Biochemist: The target is large ribosomal subunit protein uL23 from the Bacteroidota/Chlorobiota group, and the design is a 94-residue minibinder.

Target sequence: MSKRVLIRPYVTEKTTQQMQEGKYSFMCGLDATKTEIRRAVEHRYDGVEVEDVRTQVVPGKRRRQFRDGNMIEGRTSGFKKAIVDLDPDGEQIDFFEGI

Starting binder: SKLSRKDLIELLRYFARLIRILGEAGASEEELEEHARKHFEFLREVNKDPAKREQARKILEAVSKAEAAEGSDPEEARKNYERALELDRAMLRQ

A model of the two together, with the target as the first chain:
């Protein structure tokens, strides 16, 4: 039970707007299942009832840089993005109460 | 007084925008991750400290002005985004 399911909130301008619709995005471990994610969210955030979990594997990004006068192509690590739907009328997730 | 949940979400949205702007300007992935981590630390503490609330309000004001000017006054928009970035940097230096 030392597998890291929820890594951190996945925050973009789009995902912050989705929070008003009761949709919350997380960066998760690549091997996290939907069931593990739902349980982790409900454990992490008291009173939250998860209605749906959608996941997508996000591959690492290609990056191009010049180093020593040469074009170098690198790749960032991939992750699993989870989109968690809550009842908009129910308890919401507050990323700022990390106490 | 205290920032509401709506204010905090709006500030988070503005932080995400600032991170995107920094990335487009060439900030490294490590730099962006450090910046984002400090943004979350600030958000967790802002309502506990009146000085941090004032900093947050100044950032919200600058980005709001920049967004309002984007379609009509690009130079004014740029000035206010530069102001928001200066305030963001000052906030993270603490």
């Amino acid at each position: 039970m030392s597998k890291r399911v929820l890594i951190r909130p996945y925050v973009t301008e789009k995902t912050t707007q989705q929070m008003q619709e009761g949709k919350y995005s997380f960066m998760c471990g690549l091997d996290a299942t939907k069931t593990e994610i739902r349980r982790a969210v409900e454990h992490r955030y008291d009173g939250v009832e998860v209605e749906d979990v959608r996941t997508q594997v996000v591959p690492g990004k290609r990056r191009r840089q010049f180093r020593d006068g040469n074009m170098i192509e690198g790749r960032t690590s991939g992750f699993k993005k989870a989109i968690v739907d809550l009842d908009p009328d129910g308890e919401q997730i507050d990323f700022f109460e990390g106490i | 007084s205290k920032l509401s949940r709506k204010d905090l979400i709006e500030l988070l949205r503005y932080f995400a925008r600032l991170i995107r702007i920094l990335g487009e300007a060439g900030a490294s992935e490590e730099e962006l991750e450090e910046h984002a981590r400090k943004h979350f630390e600030f958000l967790r503490e802002v309502n506990k400290d009146p000085a941090k609330r004032e900093q947050a309000r100044k950032i919200l004001e600058a980005v709001s002005k920049a967004e309002a000017a984007e379609g009509s006054d690009p130079e004014e928009a740029r000035k206010n985004y530069e102001r928001a970035l200066e305030l963001d940097r000052a906030m993270l230096r603490q």

Where is the site?

Structural biologist: It takes in the target's stretch from R8 to Q20, nearby Y24, and a loop around F96, all faced by the binder's first two helices. The structures and outcomes here are computed rather than measured, so experiments could disagree.

Biochemist: Binder A16 rests against target T12 and E13. Should A16V bind worse than the starting design, our reference?

Structural biologist: Yes, it is predicted to bind worse. Valine keeps those neighbours, while binder I9 gains target Q20 and binder F40 loses target P9. The branched side chain may nudge the helices out of place.

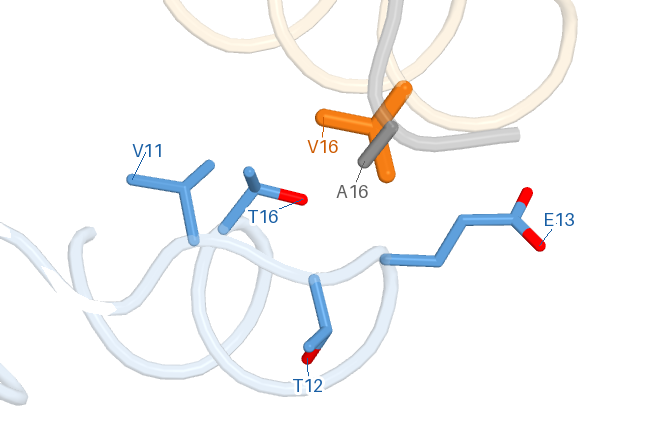
A16V, with the old side chain gray, the new one orange, and target V11, T12, E13 and T16 blue. In every panel, a dashed line is a polar contact in that particular model; only those that persist from model to model count as bonds in the text.

Biochemist: Binder L8 lies against target F96, and binder R20 forms a salt bridge with target E13. Does L8P+R20Q bind less or more avidly?

Structural biologist: Far less avidly, by prediction, with no reliable placement on the target. Proline disrupts helices and glutamine lacks arginine's charge, so either could contribute.

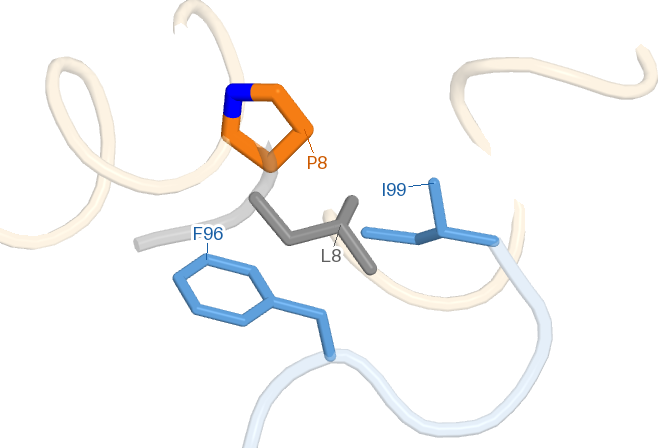
L8P with target F96 and I99.

Biochemist: A36, in the binder's second helix, has no steady target contact. Does A36V make a better binder?

Structural biologist: Yes, the model says it does. Valine reaches target R8, binder E33 forms a salt bridge with that arginine, and binder A16 gains target V11. The added bulk probably fills a gap beside the arginine's hydrocarbon stem. A36V joins the reference.

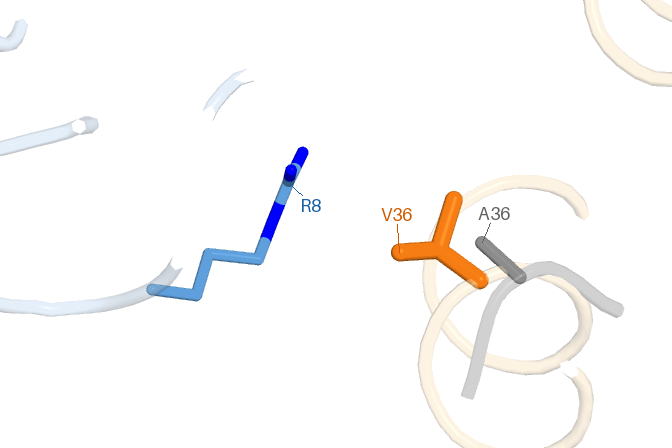
A36V with target R8.

Biochemist: Binder E24 makes no lasting contact with the target. Does E24K improve recognition?

Structural biologist: No, predicted recognition is about the same. Lysine also stays clear of the target, which may explain the tolerance. Binder E67 comes near the like-charged target E13, at no evident cost. The reference stays.

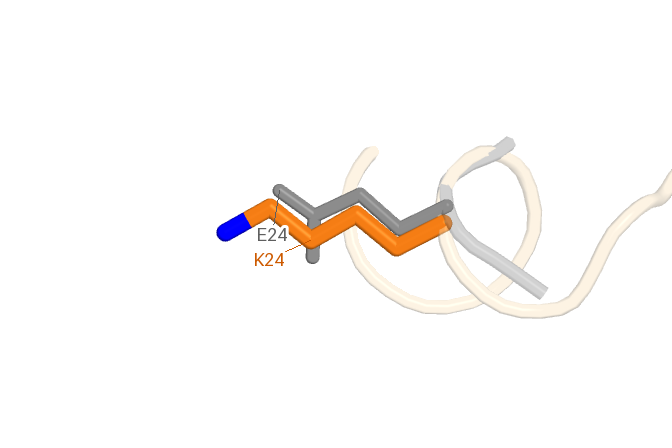
E24K, with no target residue close enough to draw.

Biochemist: Binder R5 hydrogen-bonds to target Y24 and the backbone of I93, while binder R44 lies against target F96 and G98. How does R5H+R44K stack up against the reference?

Structural biologist: Behind it, in the predictions. Histidine rests on target D94 and F96 without those hydrogen bonds, and lysine only grazes target F95, F96 and I99. Binder E29 gains a salt bridge to target R63, but binder V36 loses target R8. The shorter side chains may anchor the loop less well, though their effects cannot be separated.

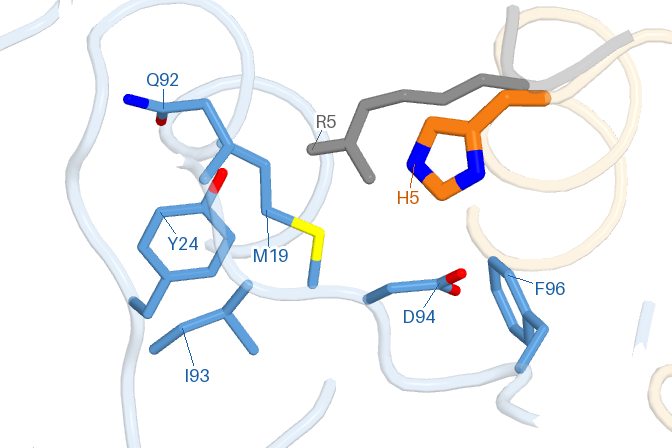
R5H with target Y24, I93, D94 and F96.

Biochemist: Binder R20 pairs with target E13, and binder F40 covers target P9, V11 and F95. How does R20Q+F40V fare?

Structural biologist: It is predicted to fare far worse, and the model cannot place it with confidence. Losing a charge pair, a broad nonpolar surface, or both could account for that.

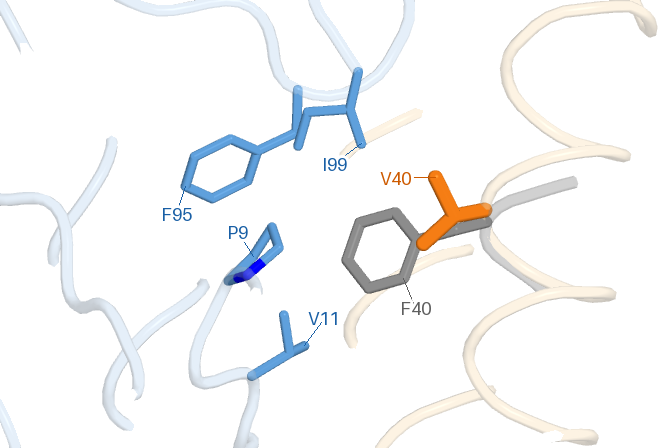
F40V with target P9, V11, F95 and I99.

Biochemist: Binder R13 lies along target E13 and T16, and binder L43 touches target F96. Should R13D+L43F bind worse?

Structural biologist: Yes, far worse by prediction, with no dependable binding arrangement. Aspartate could repel the target's glutamate, and phenylalanine could crowd F96.

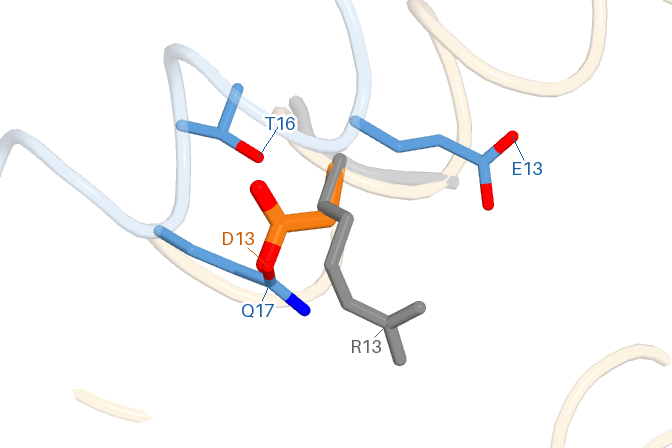
R13D laid onto the earlier design's pose, with target E13, T16 and Q17.

Biochemist: Binder R17 lies against target E13 and forms a salt bridge with it, while binder F40 covers target P9, V11 and F95. Is R17N+F40L less or more avid?

Structural biologist: Far less avid, the model suggests. Asparagine still touches E13 without the salt bridge, and leucine keeps P9 and V11 but misses F95. Binder A16 and R20 also lose their hold on target E13. That side of the interface seems to loosen, though neither substitution can be singled out.

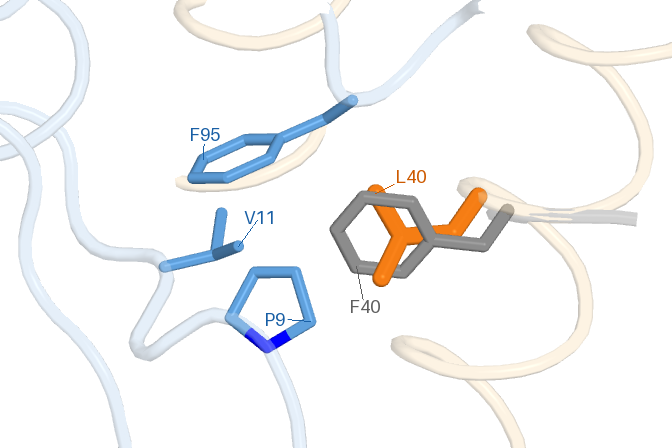
F40L with target P9, V11 and F95.

Biochemist: Binder R5 hydrogen-bonds to target Y24 and I93, and binder E33 pairs with target R8. Does R5Y+E33K make a better binder?

Structural biologist: No, a far worse one is predicted, and its placement is uncertain. Tyrosine probably cannot reproduce arginine's hydrogen bonds, and lysine would bring positive charge toward target R8.

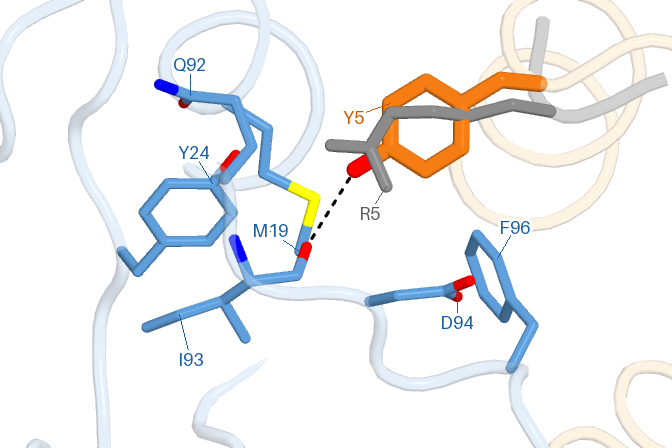
R5Y with target Y24, I93, D94 and F96.

Biochemist: Binder L12 nestles among target V11, T16 and F96. Does R5K+L12E, which also replaces the arginine bonded to target Y24 and I93, improve recognition?

Structural biologist: No, predicted recognition worsens sharply, and no convincing complex emerges. Burying glutamate in a largely nonpolar patch is likely costly. Lysine keeps the positive charge but offers fewer hydrogen-bonding options, so it may contribute too.

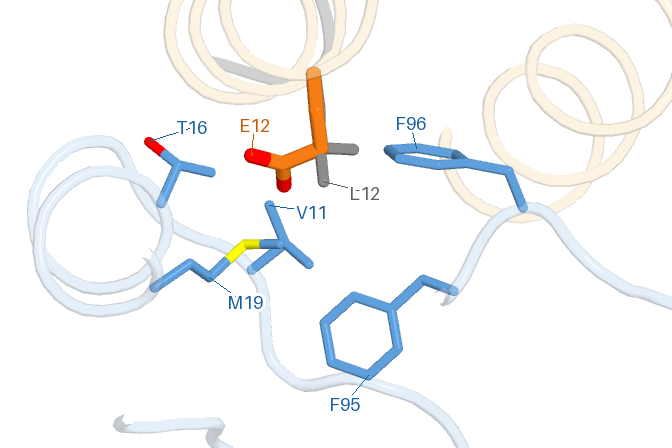
L12E laid onto the earlier design's pose, with target V11, T16, M19, F95 and F96.

Biochemist: L92, in the binder's fourth helix, has no steady target contact. How does L92I compare with the reference?

Structural biologist: Roughly level, as modelled. Isoleucine makes no steady contact either, though binder E67 again approaches target E13. A conservative swap outside the interface plausibly matters little, and the reference stays.

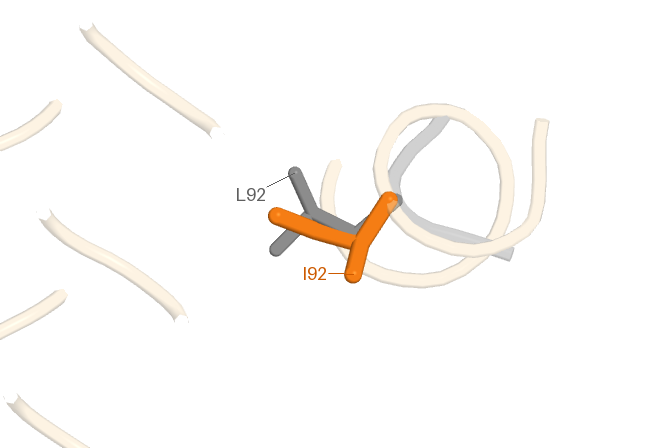
L92I, with no target residue within drawing range.

Biochemist: Binder I9 touches target M19 and F96, and binder L12 meets target V11, T16 and F96. How does I9A+L12E fare?

Structural biologist: Far worse in the predictions, without a trustworthy pose. Alanine removes nonpolar surface where glutamate adds charge. Both candidates carrying L12E fall sharply, which casts suspicion on it, but neither tests it alone.

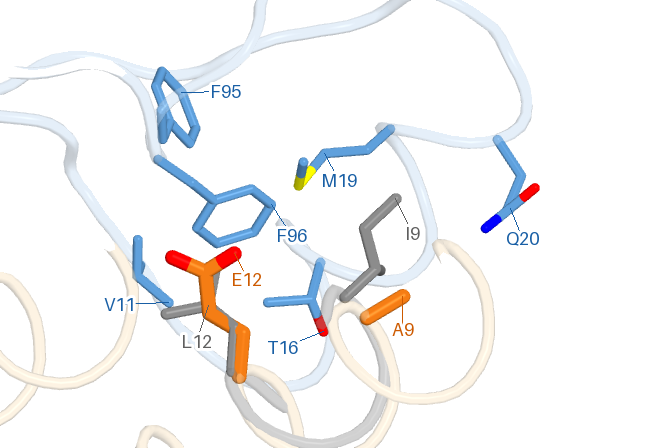
I9A+L12E laid onto the earlier design's pose, with target V11, T16, M19 and F96.

Biochemist: Binder L8 leans on target F96. Should L8P by itself bind worse?

Structural biologist: Yes, it is expected to bind far worse, and the model finds no secure placement. Proline lacks the backbone hydrogen a helix needs and has less reach than leucine, so it probably disturbs both the helix and the F96 contact. It could explain the L8P+R20Q result alone, leaving the cost of R20Q unknown.

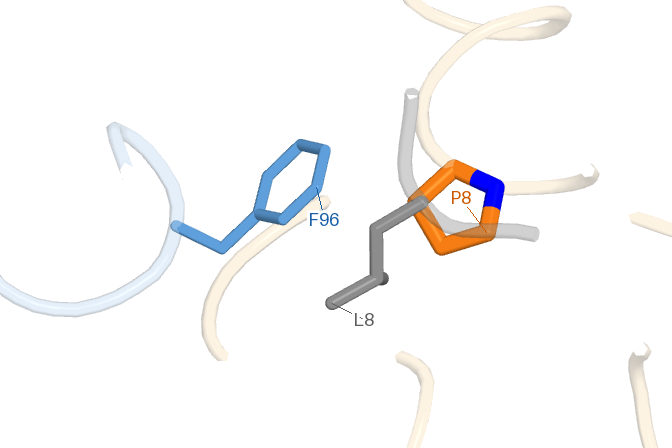
L8P with target F96.

Biochemist: Neither I21 nor D88 of the binder steadily touches the target. Does I21L+D88K bind less or more avidly?

Structural biologist: More avidly, by prediction. Neither new residue makes steady contact, and binder R17 even loses its salt bridge to target E13, so the contacts do not explain the gain. Internal packing or overall charge might matter. Both substitutions join A36V in the reference.

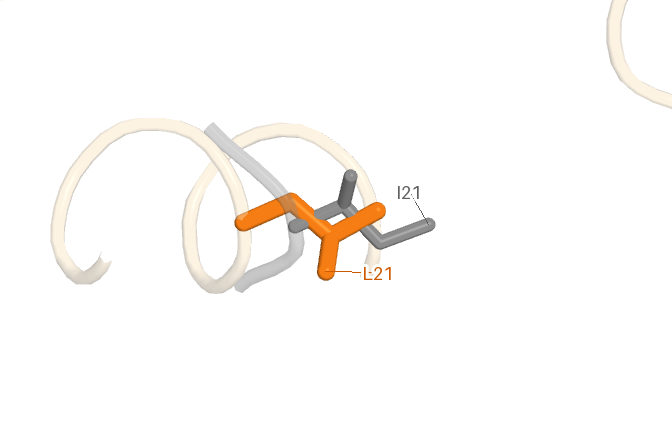
I21L, with no target residue near enough to show.

Biochemist: Binder E24 and L92 have no lasting target contacts. Does E24K+L92I make a better binder?

Structural biologist: No, the prediction is about the same. Both new residues remain outside the interface, consistent with their separate results. The reference stays.

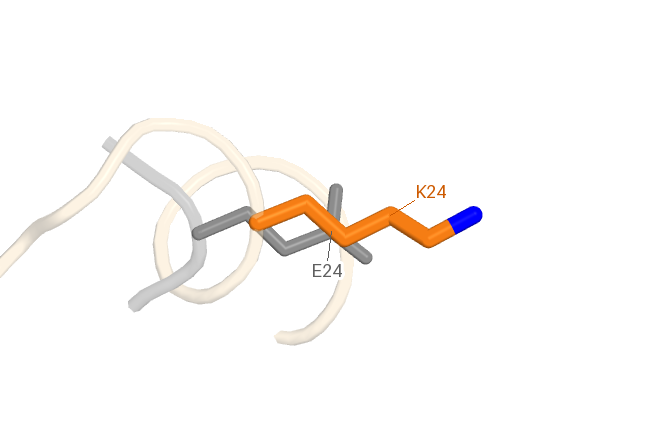
E24K, with no target residue close enough to appear.

Biochemist: Binder R5 bonds to target Y24 and I93, and binder L43 sits against target F96. Does R5K+L43E improve recognition?

Structural biologist: No, modelled recognition is far worse, with no credible pose. Glutamate is probably a poor partner for the aromatic ring, and lysine may not sustain arginine's hydrogen bonds. Either or both could be responsible.

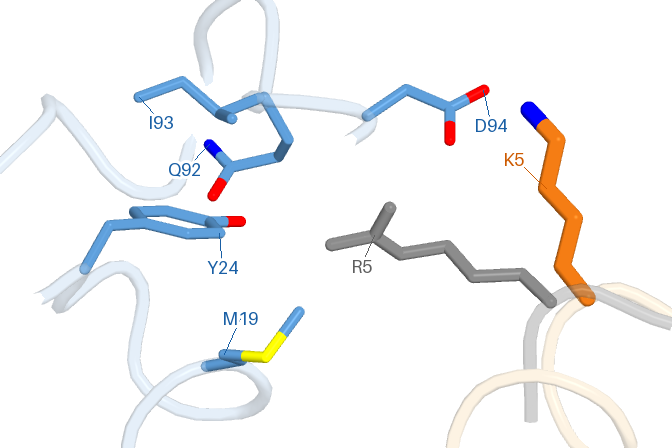
R5K laid onto the earlier design's pose, with target M19, Y24, Q92, I93 and D94.

Biochemist: Which design comes out best overall?

Structural biologist: The one carrying I21L+A36V+D88K. It is predicted to bind far better than the start, and its interface is modelled with confidence.

Final binder: SKLSRKDLIELLRYFARLIRLLGEAGASEEELEEHVRKHFEFLREVNKDPAKREQARKILEAVSKAEAAEGSDPEEARKNYERALELKRAMLRQ

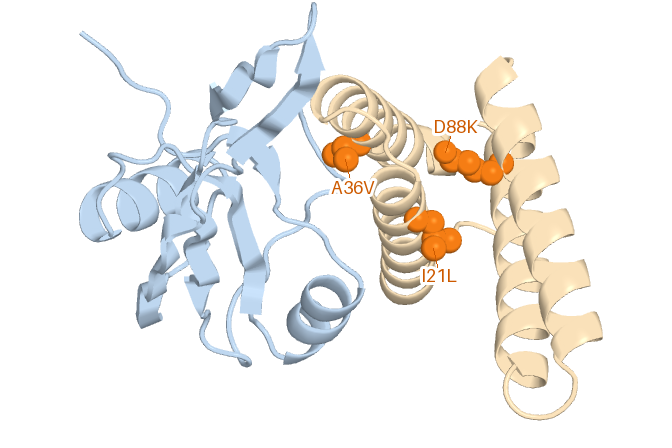
The whole final complex, with the target pale blue, the binder pale orange, and side chains that differ from the start as orange spheres.

Biochemist: So what does this target want from a binder?

Structural biologist: The predictions favor a nonpolar centre, with binder L8, I9, L12 and L43 gathered around target F96, R44 lying alongside, and the ring of F40 over target P9 and V11. Small alanine suits binder position 16, whereas valine suits position 36, beside target R8.

Around that centre, they favor binder R5 hydrogen-bonding to target Y24 and the I93 backbone, binder E33 pairing with target R8, and binder R13, R17 and R20 surrounding target E13, with R20 supplying the salt bridge. Binder positions 24 and 92 tolerate the changes tried.

The clearest things to avoid are proline at binder position 8 and valine at 16. The predictions also argue against charging or shrinking the nonpolar centre, replacing R5, and putting like charges directly opposite target R8 or E13, though those lessons come from paired substitutions and are less certain.